Q: What is the target, and where does the binder sit?

A: It is a guanylate kinase-like domain-containing protein from Cytomitobacter. The site spans loops, strands and helices, mixing many charged side chains with hydrophobic patches. All effects on binding described here come from structure prediction, not experiment, as do the structures themselves.

Q: The target sequence is: MISMKKIVVLVGPSGSGKTSLANALSSKGFYKPVTCTTRCKRHNEKNGIDYFFISEEEFINKKYNQELVDYDYVFGTWYGVERAEFQKNDSNIVMPATFKGVSNLKSHFDNVRSVFLNPPNENVLMERMRERMMCEKLINDRILNIRDEMRNMEKCDYVISTDQDLDASCTDLERILCLKNF

The starting minibinder, 70 residues long, is: MVKDEAEKAFKRLKEEGASLDRDDFDEMMELFNEAYREAEENGDEKEVEKYESMLRVLLEYFLVYEEYDD

Folding the sequences together gives this model.
């Protein structure tokens, strides 16, 4: 039986649990690609594990040479993931991405499936923002942005809930991976 | 006092925002919100807009942190 490597891309608004789910799956045998970044390494971070911390010149060279399958520039920092990270081993791959990143990855690979993480309801999200002492005006603006991001749910290949414990979300995702038409 | 601390923290945010960790964000969020609330209580609309702007910048960096690092 030939088992095809699967690339699972987790999409959803900030706070939907994308990174937590990706990390949980990486402890279950998935490979999580290591992103390149031009920001400085924090004391508790390790090069080649948390990120590949590279210079802006190195990043621009990778971008120019088409070595990156997805990248973003935010607040003076580049983030990008190399094609080579997807060829590193035979493990299934899990990574968080933006919805735009899904299109970029699908243009480079045939075996990509997007999974939208459906977050807790708005009341729960608002309570979490209030616990961080965020002002009501910013909370309302953030909720409107989340509503816009929720429109991407119907454009993804699959939807799972993260309004449940992390183990349940992992189980839901593993069921998707067992589908014959992945 | 809280205003002086908030302005110092905002300078740090602009200079180092990409490298802040979770504790930094939590501390700055609390500080900016306190300054915002004091401005509201004093009825100082100019100061309210100032700290609202700081909170928006902080939120933008926090969302990038949450997307990539958290």
């Amino acid at each position: 039986m030939i088992s095809m490597k699967k690339i699972v891309v987790l999409v959803g608004p900030s706070g939907s649990g994308k990174t937590s789910l990706a990390n949980a799956l990486s402890s279950k045998g998935f490979y999580k690609p290591v992103t390149c970044t031009t920001r400085c390494k924090r004391h508790n971070e390790k090069n080649g594990i948390d990120y590949f911390f590279i210079s802006e010149e190195e990043f621009i060279n990778k971008k120019y040479n088409q070595e990156l399958v997805d990248y973003d520039y935010v607040f003076g920092t580049w983030y990008g993931v190399e094609r080579a990270e997807f060829q590193k081993n035979d493990s299934n791959i899990v990574m968080p991405a933006t919805f735009k990143g899904v299109s970029n990855l699908k243009s480079h690979f045939d075996n990509v499936r997007s999974v939208f993480l459906n977050p807790p309801n708005e009341n729960v999200l608002m309570e979490r923002m209030r616990e961080r002492m965020m002002c009501e005006k910013l909370i309302n603006d953030r909720i409107l942005n989340i509503r816009d991001e929720m429109r991407n749910m119907e454009k993804c290949d699959y939807v799972i809930s993260t309004d449940q414990d992390l183990d349940a979300s992992c189980t839901d995702l593993e069921r998707i991976l067992c589908l014959k038409n992945f | 006092m809280v205003k002086d601390e908030a302005e110092k923290a905002f300078k740090r945010l602009k200079e180092e925002g990409a490298s802040l960790d979770r504790d930094d964000f939590d501390e700055m969020m609390e500080l900016f919100n306190e300054a915002y609330r004091e401005a509201e209580e004093n009825g100082d609309e100019k100061e309210v807009e100032k700290y609202e702007s700081m909170l928006r910048v902080l939120l933008e960096y926090f969302l990038v942190y949450e997307e990539y690092d958290d």

What does A18P+E30N do?

A: It is predicted to bind better and becomes the parent sequence. Pro18, in binder helix 1, keeps alanine's backbone hydrogen bond to target Arg42, while position 30 in helix 2 has no lasting contact either way. Binder Met29 gains packing on target Met133, and binder Asn33 switches backbone partners to target Arg132 and Met134. Neither change can be credited alone.

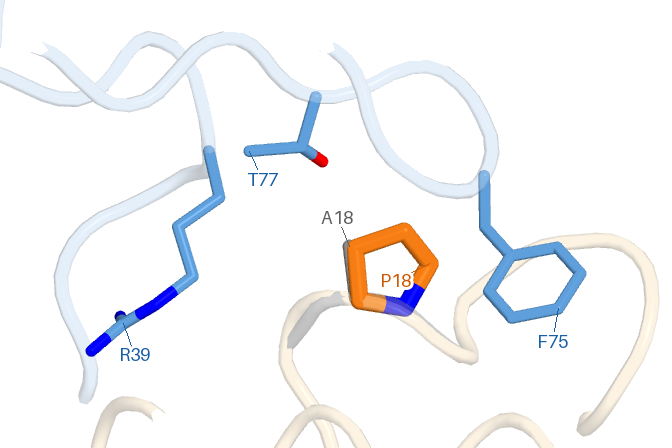
A18P near target Arg39, Phe75 and Thr77, with the old side chain gray, the new one orange and target residues blue. These views use one predicted model apiece and draw its polar contacts as dashes; the description keeps to bonds found in a majority of the models.

Q: What about Y61A+D69V, in helix 3?

A: Predicted affinity falls, so the parent sequence stays. Ala61 loses most of tyrosine's packing on target Phe75. Val69 still rests against target Arg42, but lacks aspartate's salt bridges to Arg39 and Arg42 and its hydrogen bond to Tyr51. Either loss could be responsible.

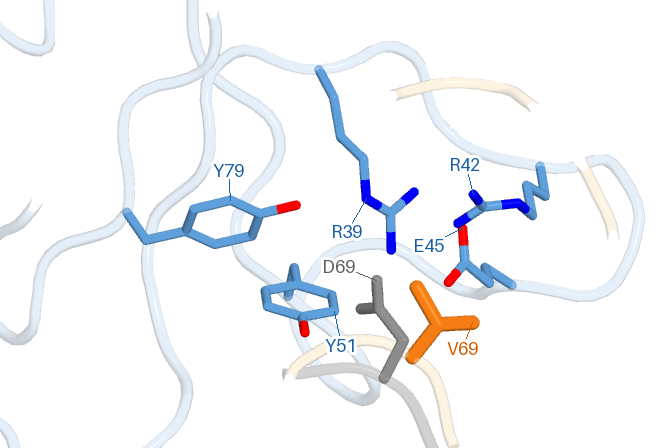
D69V with target Arg39, Arg42, Glu45, Tyr51 and Tyr79.

Q: And R22Q+E67P?

A: The modelled interface deteriorates sharply, with no reliable placement of the binder. In the parent sequence, Arg22 of helix 2 lies near the like-charged target Arg132, and Glu67 forms a salt bridge with target Lys18. Proline cannot make that bridge and may distort helix 3, making it the likelier culprit.

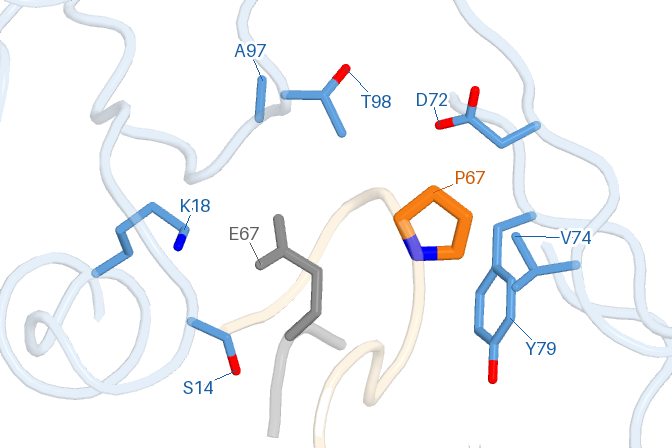
E67P overlaid on the parent pose, near target Ser14, Lys18 and Asp72.

Q: How does E52P+Y65R fare?

A: It is predicted to bind far worse, and its position is uncertain. Binder Glu52 normally touches target Cys135 and pairs with Lys137, while binder Tyr65 lies against target Arg42. Proline may disrupt helix 3, and the new arginine may repel Arg42.

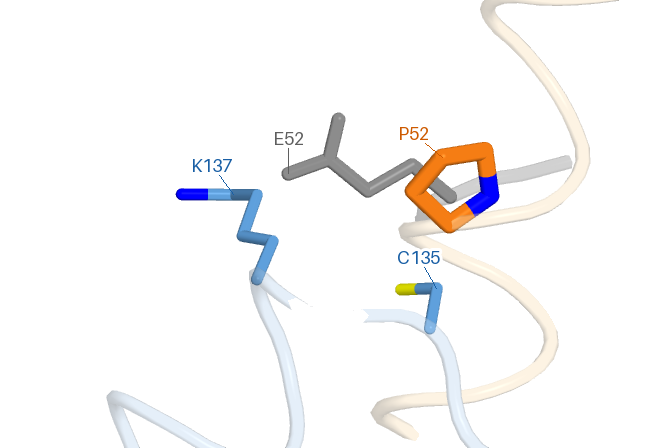
E52P with target Cys135 and Lys137.

Q: What happens with D70R?

A: Predicted affinity is about the same, and the change is not kept. The binder's last residue trades a backbone hydrogen bond to target Thr19 for packing against it, and brings positive charge near target Lys32. This end seems not to need an acid.

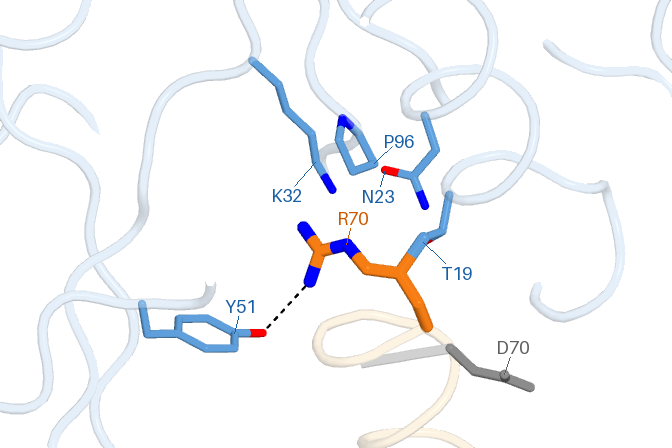
D70R with target Thr19, Asn23 and Lys32.

Q: What comes of D26L+D69L?

A: The modelled interaction gets much weaker, leaving no dependable pose. Two binder acids disappear: Asp26 in helix 2, which pairs with target Arg132, and Asp69, which pairs with Arg39 and Arg42. Leucine cannot balance those charges, a plausible cause at either position.

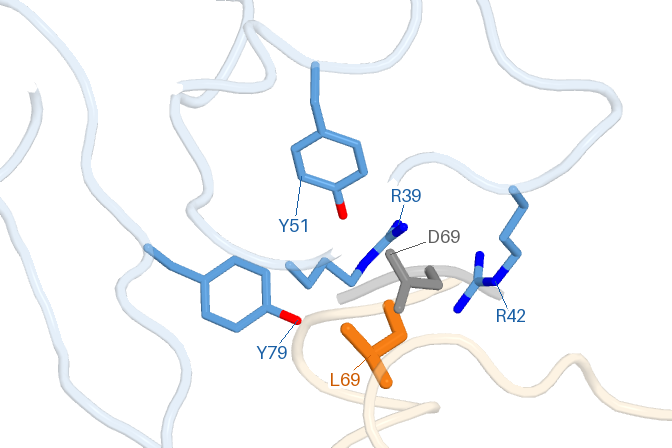
D69L with target Arg39, Arg42, Tyr51 and Tyr79.

Q: What about V57K+D70Q?

A: Predicted affinity rises, and both changes enter the parent sequence. Position 57 in helix 3 makes no persistent target contact as valine or lysine. Gln70 still hydrogen-bonds to target Thr19, now backbone to backbone. So small a difference does not clearly explain the gain.

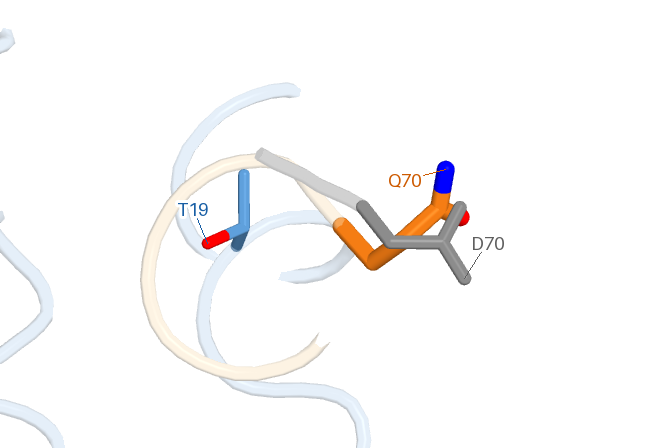
D70Q with target Thr19.

Q: And V64W+D69W?

A: This is predicted to bind worse, so it is dropped. In helix 3, Trp64 keeps valine's packing on target Val74 and Phe75 and adds Tyr79. Trp69 touches target Thr35, Tyr71, Tyr79 and their neighbours, but gives up both arginine salt bridges. Binder Tyr68 also loses its hold on target Tyr51 and Tyr79. Added bulk apparently does not repay these losses.

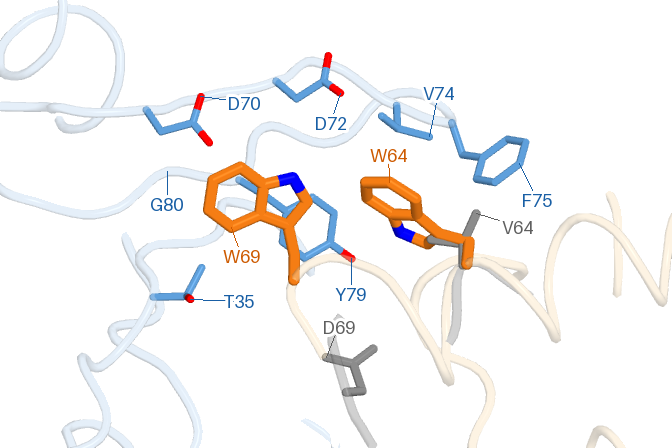
D69W and V64W, with the old binder overlaid on the new pose, near target Thr35, Val74, Phe75 and Tyr79.

Q: How does L55M+L63H do?

A: The modelled interface deteriorates, and the parent sequence stands. In helix 3, Met55 only grazes target Cys135 and Leu138, as leucine does. His63 keeps leucine's packing on target Arg142 and adds a hydrogen bond to it. These contacts leave the decline unexplained.

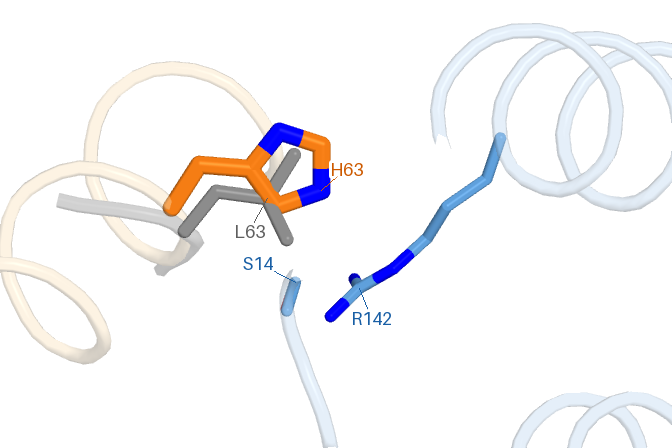
L63H with target Ser14 and Arg142.

Q: What does E52R+Y68F do?

A: The modelled interaction holds roughly steady, and neither change is kept. Arg52 loses the salt bridge to target Lys137 but adds packing on Leu138. Phe68 loses tyrosine's hydrogen bond to target Asp72, keeps its contacts with Tyr51 and Tyr79, and reaches Val74. Packing may be offsetting the lost polar bonds.

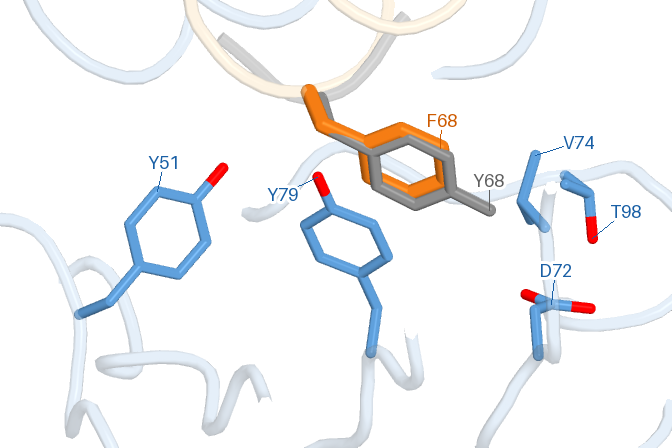
Y68F with target Tyr51, Asp72, Val74 and Tyr79.

Q: And L20A+D69P?

A: Predicted affinity falls steeply, and the binder shifts. Ala20, in the loop after helix 1, loses leucine's backbone hydrogen bond to target Arg42. Pro69 rests on target Pro96 instead of pairing with the arginines. Binder Glu16 and Gly17 now bond to Arg42 through their backbones, apparently without making up the difference.

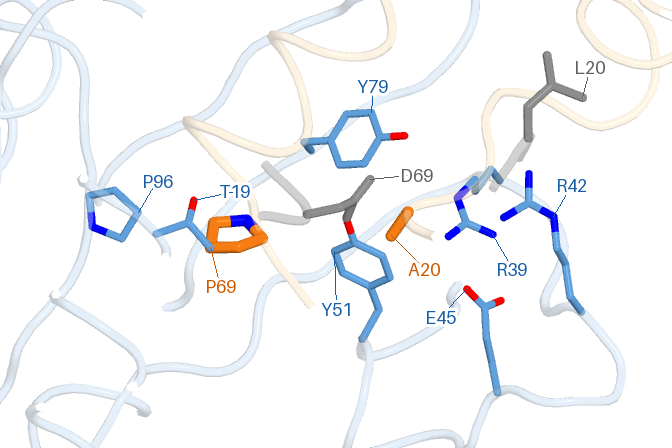
D69P and L20A with target Arg39, Arg42, Tyr51 and Pro96.

Q: What about L59F?

A: Predicted affinity hardly moves, so leucine stays. In helix 3, it packs on target Met133, whereas phenylalanine meets Met134, Leu138 and Arg142. Binder Met29 and Arg37 meanwhile lose contact with the target methionines, so the ring seems to redistribute packing without improving it.

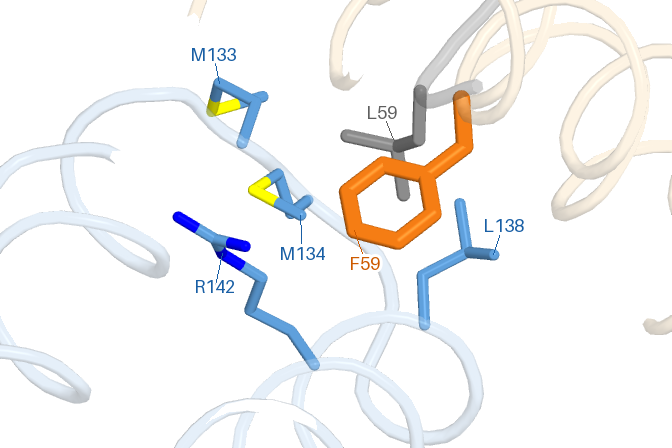
L59F with target Met133, Met134, Leu138 and Arg142.

Q: How does L55K fare?

A: It is predicted to bind far worse, with no trustworthy pose. Binder Leu55 only brushes target Cys135 and Leu138, yet this single change is enough. Lysine may be unwelcome beside that hydrophobic patch, or leucine may support the binder's own fold.

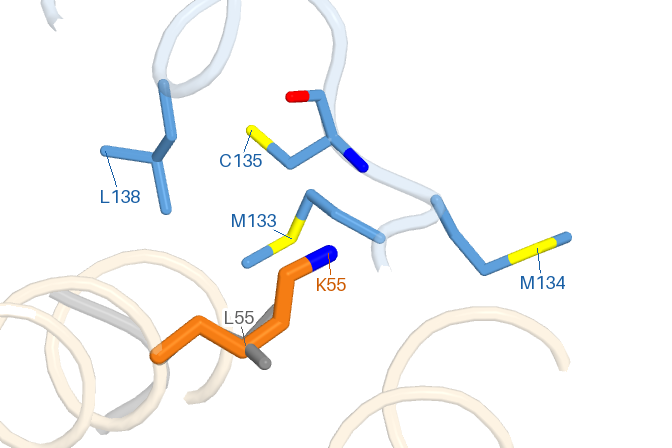
L55K overlaid on the parent pose, with target Met133, Met134, Cys135 and Leu138.

Q: And S19M+L55I?

A: The modelled interaction gets much weaker, and the pair is discarded. Met19, in helix 1, keeps the backbone bond to target Arg42 but replaces serine's hydrogen bond to the Cys40 backbone with packing. Ile55 packs on target Leu138, while binder Met29 loses target Met133. The lost hydrogen bond or isoleucine's different shape could be at fault.

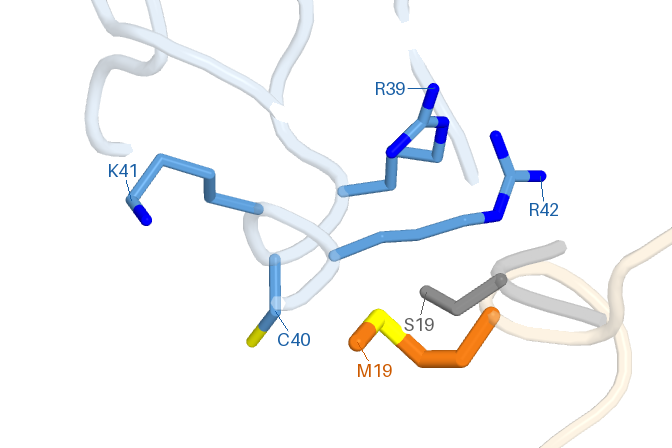
S19M with target Arg39, Cys40, Lys41 and Arg42.

Q: What happens with F62E?

A: The modelled interface improves, and this becomes the parent sequence. In helix 3, phenylalanine packs against target Arg132, whereas glutamate forms a salt bridge with it. Binder Met29 also gains packing there. This arginine apparently prefers an opposite charge to a ring.

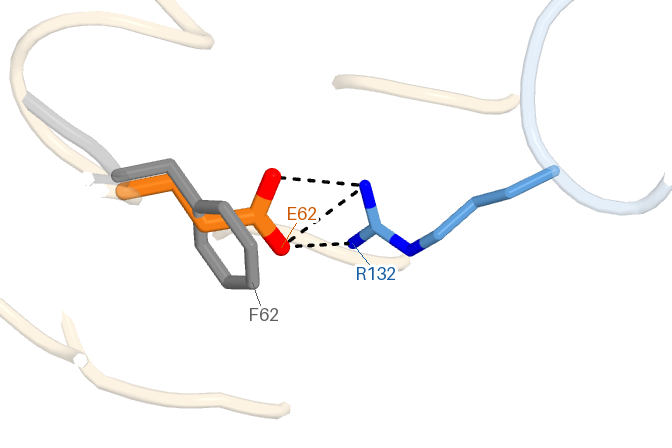
F62E with target Arg132.

Q: Which design is best overall?

A: The one carrying A18P+E30N+V57K+F62E+D70Q. It is predicted to bind far better than the start, with a confidently modelled interface.

Its sequence is: MVKDEAEKAFKRLKEEGPSLDRDDFDEMMNLFNEAYREAEENGDEKEVEKYESMLRKLLEYELVYEEYDQ

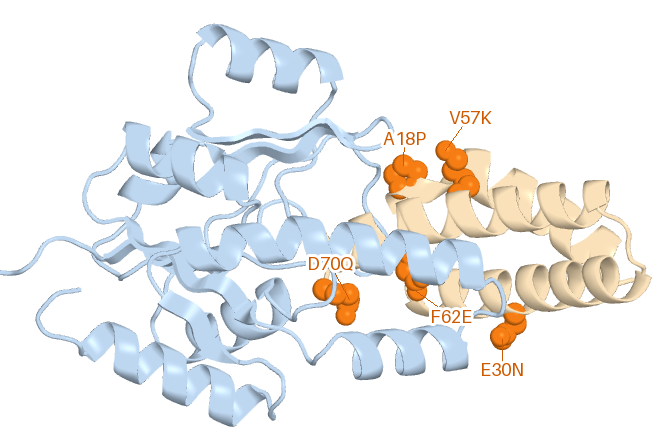
The final complex, target pale blue and binder pale orange, with side chains that differ from the start as orange spheres.

Q: What does this target want from a binder?

A: The predictions favor acids facing its basic residues: binder Glu62 and Asp26 at target Arg132, Glu67 at Lys18, and Asp69 at Arg39 and Arg42. Only Glu62 is supported by a single-change step. Every replacement of Asp69 accompanies weaker predicted binding, though always alongside another change.

They also favor keeping the backbone of binder residues 18 to 20 against target Arg42, with Ser19 bonded to Cys40. Binder Tyr61 and Val64 cover target Phe75, Tyr68 supplies a ring against Tyr79, and hydrophobic Met29, Leu55 and Leu59 meet Met133. Binder positions 59 and 70 allow some variation.

The predictions argue against lysine at binder position 55 and, less directly, against other replacements there, prolines in helix 3, and trading the arginine salt bridges for hydrophobic bulk.